# Side-chain changes in a minibinder against MazF

The binder covered a face of the bacterial toxin MazF made of β-strands and their adjoining loops. The strands presented a patch of leucine, valine, proline and isoleucine side chains, accompanied by several arginines and lysines and an aspartate. The binder was a 70-residue protein that met this surface with strands and loops of its own.

Target sequence: MSNSIPKRGEVWLVDLGYVAKVRPCLVISIPIEDDDRAVVTLVAHTTRPRDSRFEVNIEVRFLRPGVFDAQNLVTVPDVKLIKRLGVLTAEQLAQVEESVRFWLGLE

Starting binder: QRYEVIPMKVVKADLKPGQYLVVDENGKEIVVVEDPDDDDFFHIVENEDDEDSVVFITGEGEAYLLRRIQ

Structure prediction before any mutation:
């Protein structure tokens, strides 16, 4: 395991590209290995909830009050990750993952 | 792409709705305003058109100025 590779449960500030803005995002993908593409899959956080059934309220000290939006699931090059803000607990991560599975129709 | 990450601290909240006074470790003060579309981000008031710089404020009053470097 490399401390330079994002791990599931970490929350990072991420540059989401040309049109999008920097946002806190939860890493939900497993760590890449040498032969993998250098990407990471993320769930974005917002402080403007819309009371969607796919929004997950997680309270942590390193984020302002808000939700992870399971419908805002993005994959980006790992170089877009700017700074790690903190780490969710296993239970908090599981809550977001459940909403992602629900959104994607898995299981 | 690379970012310069400059630690800052919130000195005063609610100068106006959504406006904060933040300071870097050298004592330089800037005023920032919430992004109209996403409350996680703050723009420097005197330089609102600068797409290369944004400020993020944590839930505990710490902040980071993120400046894109080429």
């Amino acid at each position: 395991m490399s401390n330079s590779i994002p791990k599931r449960g970490e929350v990072w500030l991420v540059d989401l590209g040309y049109v999008a803005k920097v946002r806190p995002c939860l890493v939900i993908s497993i760590p890449i290995e040498d032969d993998d593409r250098a990407v990471v899959t993320l769930v974005a956080h917002t402080t403007r909830p819309r009371d969607s059934r796919f929004e997950v309220n997680i309270e942590v000290r390193f984020l302002r009050p808000g939700v992870f939006d399971a419908q805002n699931l993005v994959t980006v090059p790992d170089v877009k990750l700017i700074k790690r803000l903190g780490v969710l607990t296993a239970e908090q991560l599981a809550q977001v993952e459940e909403s992602v599975r629900f959104w994607l129709g898995l299981e | 792409q690379r970012y310069e990450v400059i630690p800052m601290k919130v000195v005063k909240a609610d100068l106006k709705p959504g406006q904060y006074l933040v300071v870097d470790e050298n004592g330089k003060e800037i005023v920032v305003v919430e992004d109209p579309d996403d409350d996680d981000f703050f723009h420097i008031v005197e330089n609102e058109d600068d797409e290369d710089s944004v400020v993020f404020i944590t839930g505990e009053g710490e902040a980071y100025l993120l400046r894109r470097i080429q």

Nothing was measured in the lab: every structure was modelled, and every effect was judged from the computed interface.

## D39L

Binder loop residue D39, changed here to leucine, lay against MazF's T47 and R48, hydrogen-bonding to the first and forming a salt bridge with the second. It also made a backbone hydrogen bond to the target's R64. The mutant was predicted to bind worse than the start. It could not be placed reliably on MazF, so poor tolerance of a branched, hydrophobic side chain in this loop was only a possible explanation.

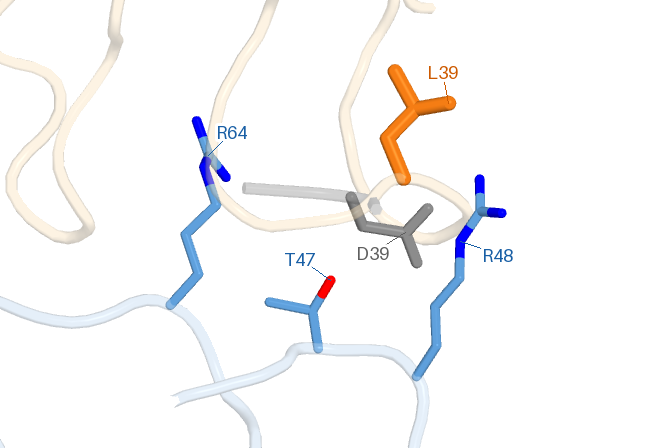
D39L, with the old side chain in gray, the new one in orange, and MazF's T47, R48 and R64 in blue. Each close-up shows one of several predicted models, with close polar atoms joined by dashes; the text counts only contacts that most of the models share.

## D37E

In the same binder loop, D37, which only grazed MazF's R48, was lengthened to glutamate. Predicted binding was essentially unchanged, and the starting design was kept. E37 made a backbone hydrogen bond to R48, but keeping the charge at such a peripheral position apparently left the interface much as it was.

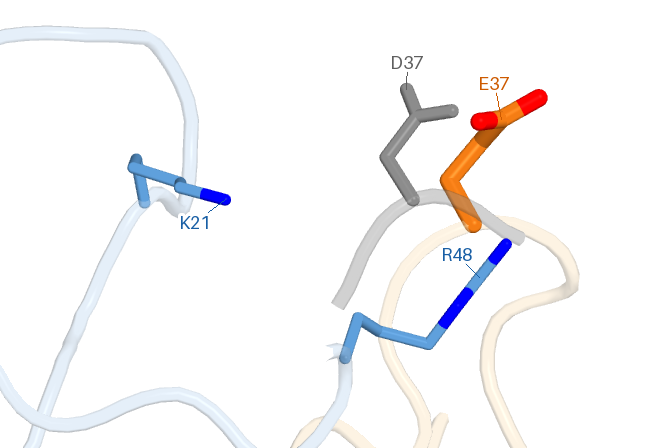
D37E beside MazF's K21 and R48.

## D39G

Glycine replaced the binder's D39, removing the side chain that engaged MazF's T47 and R48. This mutant was predicted to bind better and became the best design so far. G39 made backbone hydrogen bonds to the target's T47 and R64, and binder F41 gained contact with target P24, although some polar contacts elsewhere disappeared. Given the leucine result, glycine's small size or backbone freedom probably mattered more than the salt bridge.

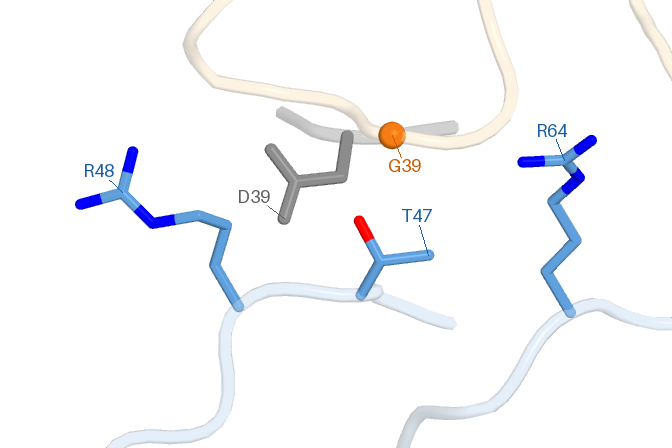
D39G with MazF's T47, R48 and R64.

## E60K

E60, in another binder loop, rested against MazF's R61 and formed a salt bridge with it. With lysine there, the design was predicted to bind much worse than the best so far. No dependable binding geometry emerged, but turning an attractive charge pair into a repulsive one was the likely cause.

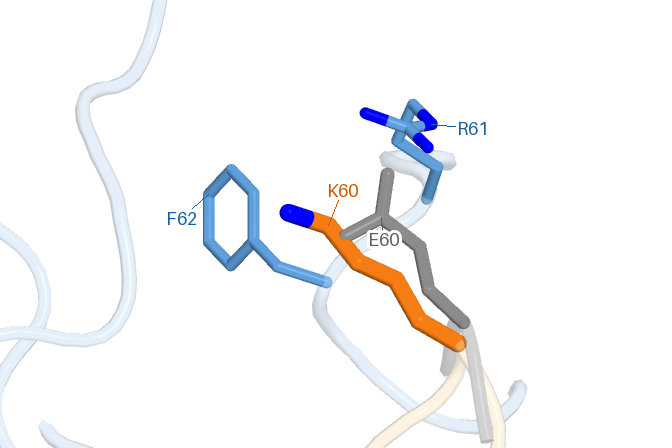
E60K near MazF's R61 and F62.

## F41W and E51K

F41, on binder strand 4, sat against MazF's V22, R23 and P24. It became tryptophan, while loop residue E51, which had no consistent partner, became lysine. The pair was predicted to bind far worse. W41 touched the target's K21 instead, and K51 merely brushed its A20. The larger ring may not have fitted the phenylalanine's site, though its effect could not be separated from the charge reversal.

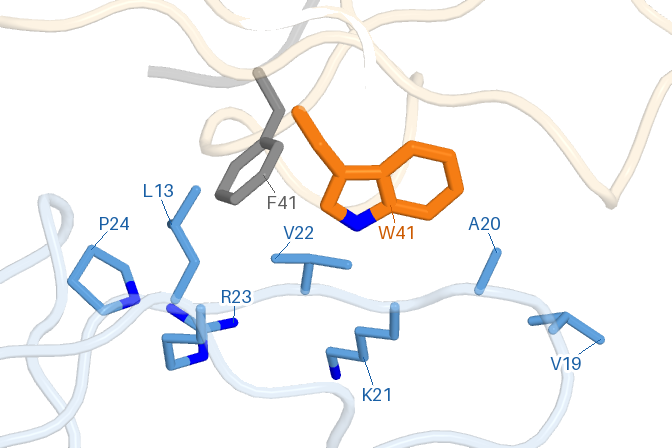
F41W among MazF's L13, K21, V22, R23 and P24.

## Y64F

On binder strand 6, Y64 leaned on MazF's K83. Removing its hydroxyl gave a mutant that was predicted to bind worse. F64 still leaned on K83, so the contacts left the loss unexplained.

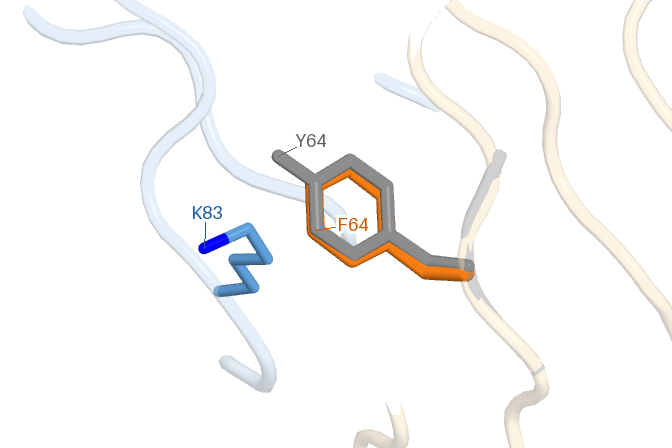
Y64F next to MazF's K83.

## Y3W and D40A

Y3, on binder strand 1, contacted MazF's D15, V22 and I82, while the binder's loop residue D40 lay against target T47 and R64. They became tryptophan and alanine, respectively. The mutant was predicted to bind better, and both changes were carried forward with D39G.

W3 kept the tyrosine's partners and added a hydrogen bond to D15, A40 still touched R64, and binder D38 gained hydrogen bonds to T47 while losing its salt bridge to target R23. An indole offers both a broad nonpolar face and an NH donor, which plausibly suited this mixed site, but the altered loop could equally have supplied the gain.

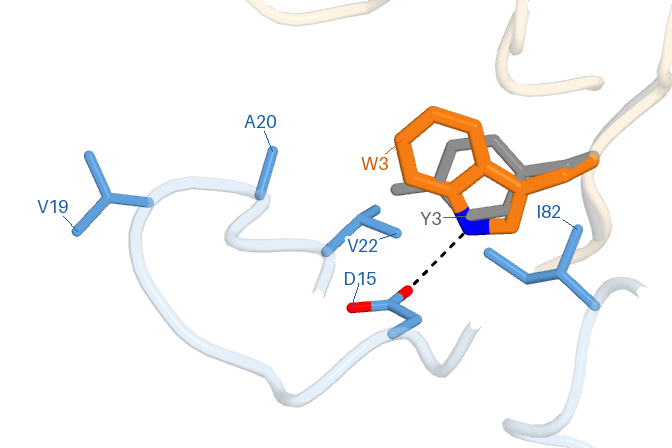
Y3W with MazF's D15, V22 and I82.

## E60P

Besides its salt bridge, the binder's E60 now shared a backbone-to-backbone hydrogen bond with MazF's R61. The proline mutant was predicted to bind much worse. P60 still touched R61 but made neither interaction, and neighbouring binder residues T58 and G59 also lost contacts. Proline lacks both the charge and a backbone NH, and its ring probably distorted the loop too.

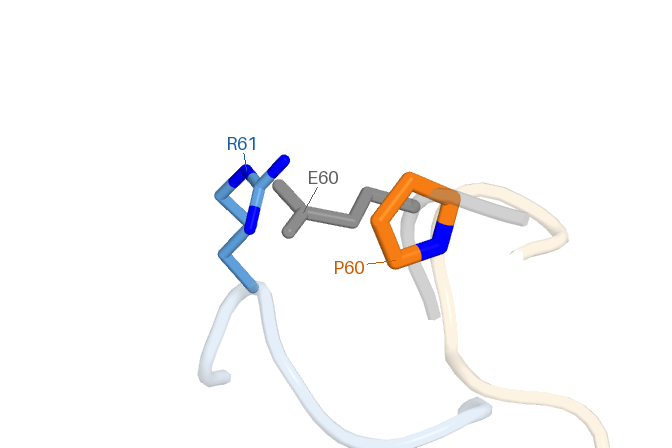
E60P beside MazF's R61.

## D37I and F41Y

The binder's D37, only lightly touching MazF's K21, R23 and R48, became isoleucine. F41, nestled against target L13, V22, R23 and P24, became tyrosine. This combination was predicted to bind far worse, and its placement was too uncertain to read contacts from. Burying a hydroxyl in a largely nonpolar site may have been costly, as may the hydrophobic loop residue; neither change was tested alone.

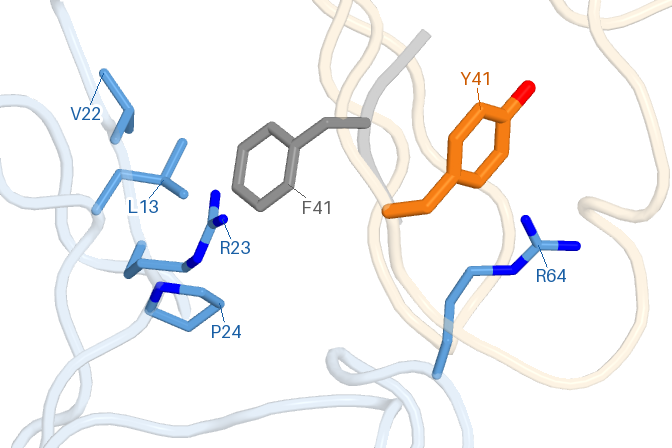
F41Y, overlaid on the earlier design's pose, with MazF's L13, V22, R23, P24 and R64.

## D38Q

Binder D38 lay against MazF's R23 and T47, hydrogen-bonding to both the side chain and backbone of the threonine. Changed to glutamine, it gave a design predicted to bind worse. Q38 hydrogen-bonded to R23 but let go of T47, and the salt bridge from binder E34 to target R48 disappeared. The short carboxylate seemed better suited to accepting both bonds from T47.

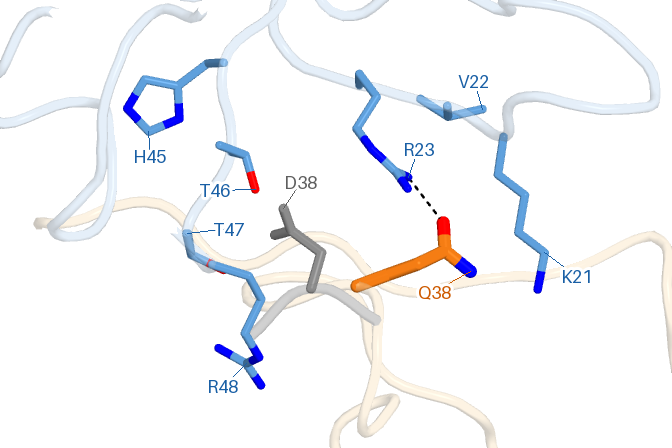
D38Q near MazF's R23, H45, T46, T47 and R48.

## F56Y

F56, on binder strand 5, covered MazF's L13, P24 and L85. With tyrosine in its place, the binder was predicted to bind worse. Y56 retained those contacts and even hydrogen-bonded to the backbone of target F62. That bond perhaps failed to repay the cost of stripping water from the hydroxyl in hydrophobic surroundings.

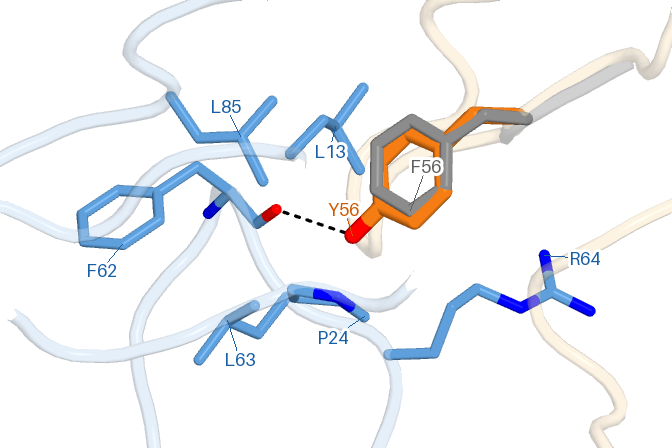
F56Y with MazF's L13, P24, F62 and L85.

## W3I and Y20E

Isoleucine replaced the binder's W3, which contacted MazF's D15, V22 and I82, and glutamate replaced Y20, which hydrogen-bonded from binder strand 2 to target R64. The double mutant was predicted to bind much worse. I3 still reached D15 and I82 but lost the V22 contact and the hydrogen bond to D15, while E20 found no lasting partner. Either loss, or both, could have accounted for the result.

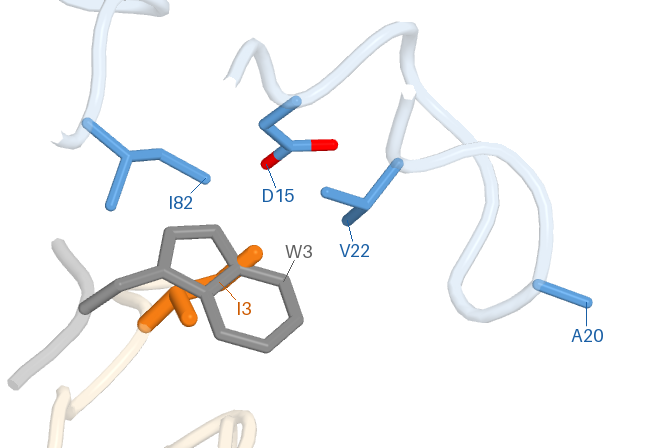
W3I beside MazF's D15, A20, V22 and I82.

## F56K

The binder's F56 ring, seated on MazF's L13, P24 and L85, was exchanged for lysine. The result was predicted to bind far worse. K56 left that patch for target V22, hydrogen-bonding to its backbone. Binder T58 formed new backbone bonds, while Y20 and D38 lost contacts. As with tyrosine, polarity appeared unwelcome here, and a full charge more so.

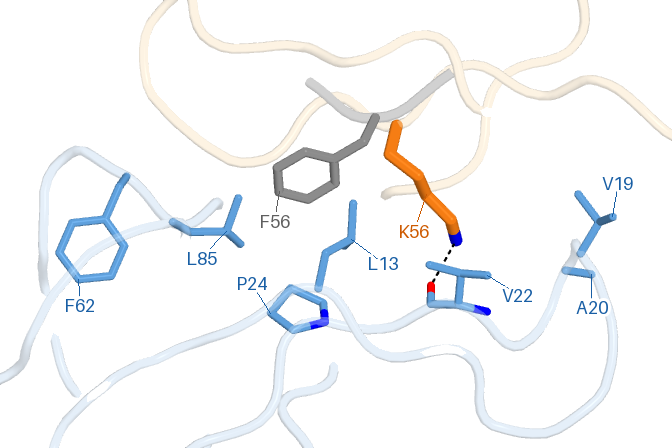
F56K among MazF's L13, V22, P24 and L85.

## T58L

Farther along binder strand 5, T58 touched MazF's F62 and was changed to leucine. This mutant was predicted to bind much worse. L58 reached target L85 as well as F62, but binder V5 came away from target K83, and Y20 and D38 each lost a hydrogen bond. The extra bulk may have levered the binder out of position.

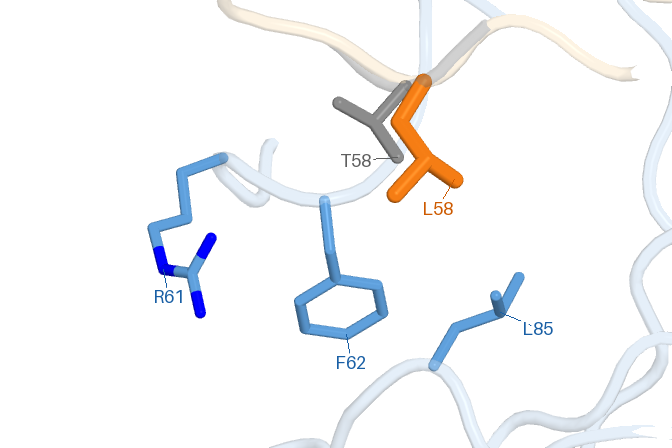
T58L with MazF's R61, F62 and L85.

## V54K

V54, also on binder strand 5, had no persistent contact with MazF. The lysine mutant was predicted to bind better and became the best design so far. K54 lay against target V22, and salt bridges formed from binder D38 to target R23 and from binder E51 to target K21. The lysine made no salt bridge to MazF itself, so its long aliphatic stem, or an indirect effect on those acids, was the likelier source of the gain.

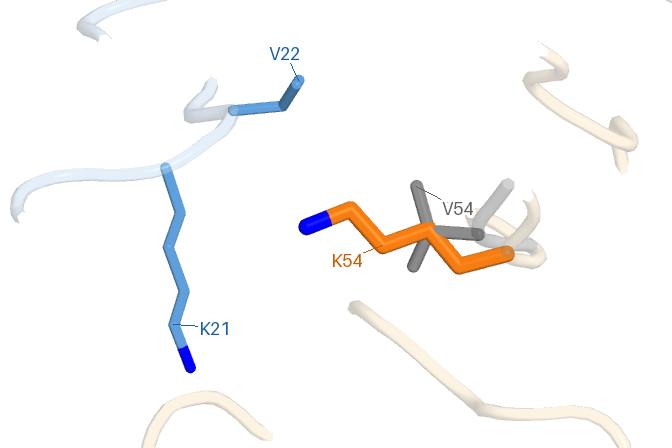
V54K next to MazF's K21 and V22.

## F42H

On binder strand 4, F42 rested against MazF's R64. With histidine there, the design was predicted to bind worse. H42 scarcely reached the arginine, although binder E34 and I57 picked up contacts with it. The smaller, more polar ring presumably offered R64 a poorer surface to lie on.

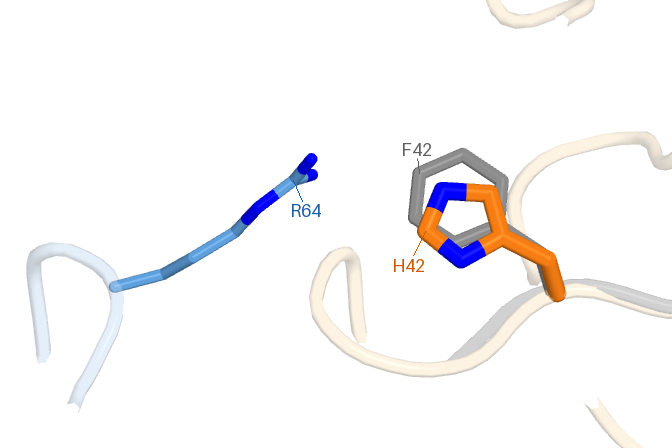
F42H beside MazF's R64.

## The design with Y3W, D39G, D40A and V54K

The best design overall carried these four changes. It was predicted to bind far better than the start, with a confidently modelled interface.

Final binder: QRWEVIPMKVVKADLKPGQYLVVDENGKEIVVVEDPDDGAFFHIVENEDDEDSKVFITGEGEAYLLRRIQ

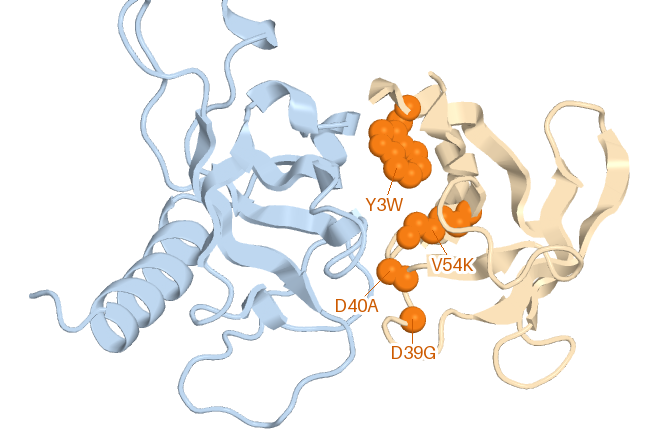
The final complex, with MazF in pale blue, the binder in pale orange, and side chains that differ from the start as orange spheres.

## What MazF wanted from a binder

The predictions favored nonpolar rings over MazF's L13, V22, P24 and L85, supplied by binder F41 and F56. Hydroxyl or charge at binder position 56 was disfavored; replacements of F41 also fared badly, though only tested in pairs. Around this core, they favored binder F42 against target R64, Y64 against target K83, and K54 reaching target V22. Binder W3 combined packing with a hydrogen bond to target D15, but its benefit was never separated from that of A40.

In the binder's loops, the predictions favored acids with specific partners, D38 for MazF's T47 and R23 and E60 for its R61, along with glycine at 39. They argued against leucine at 39 or 58, glutamine at 38, and lysine or proline at 60. An added local contact was no guarantee of better predicted binding, particularly when it placed a polar group on the hydrophobic patch or cost contacts elsewhere.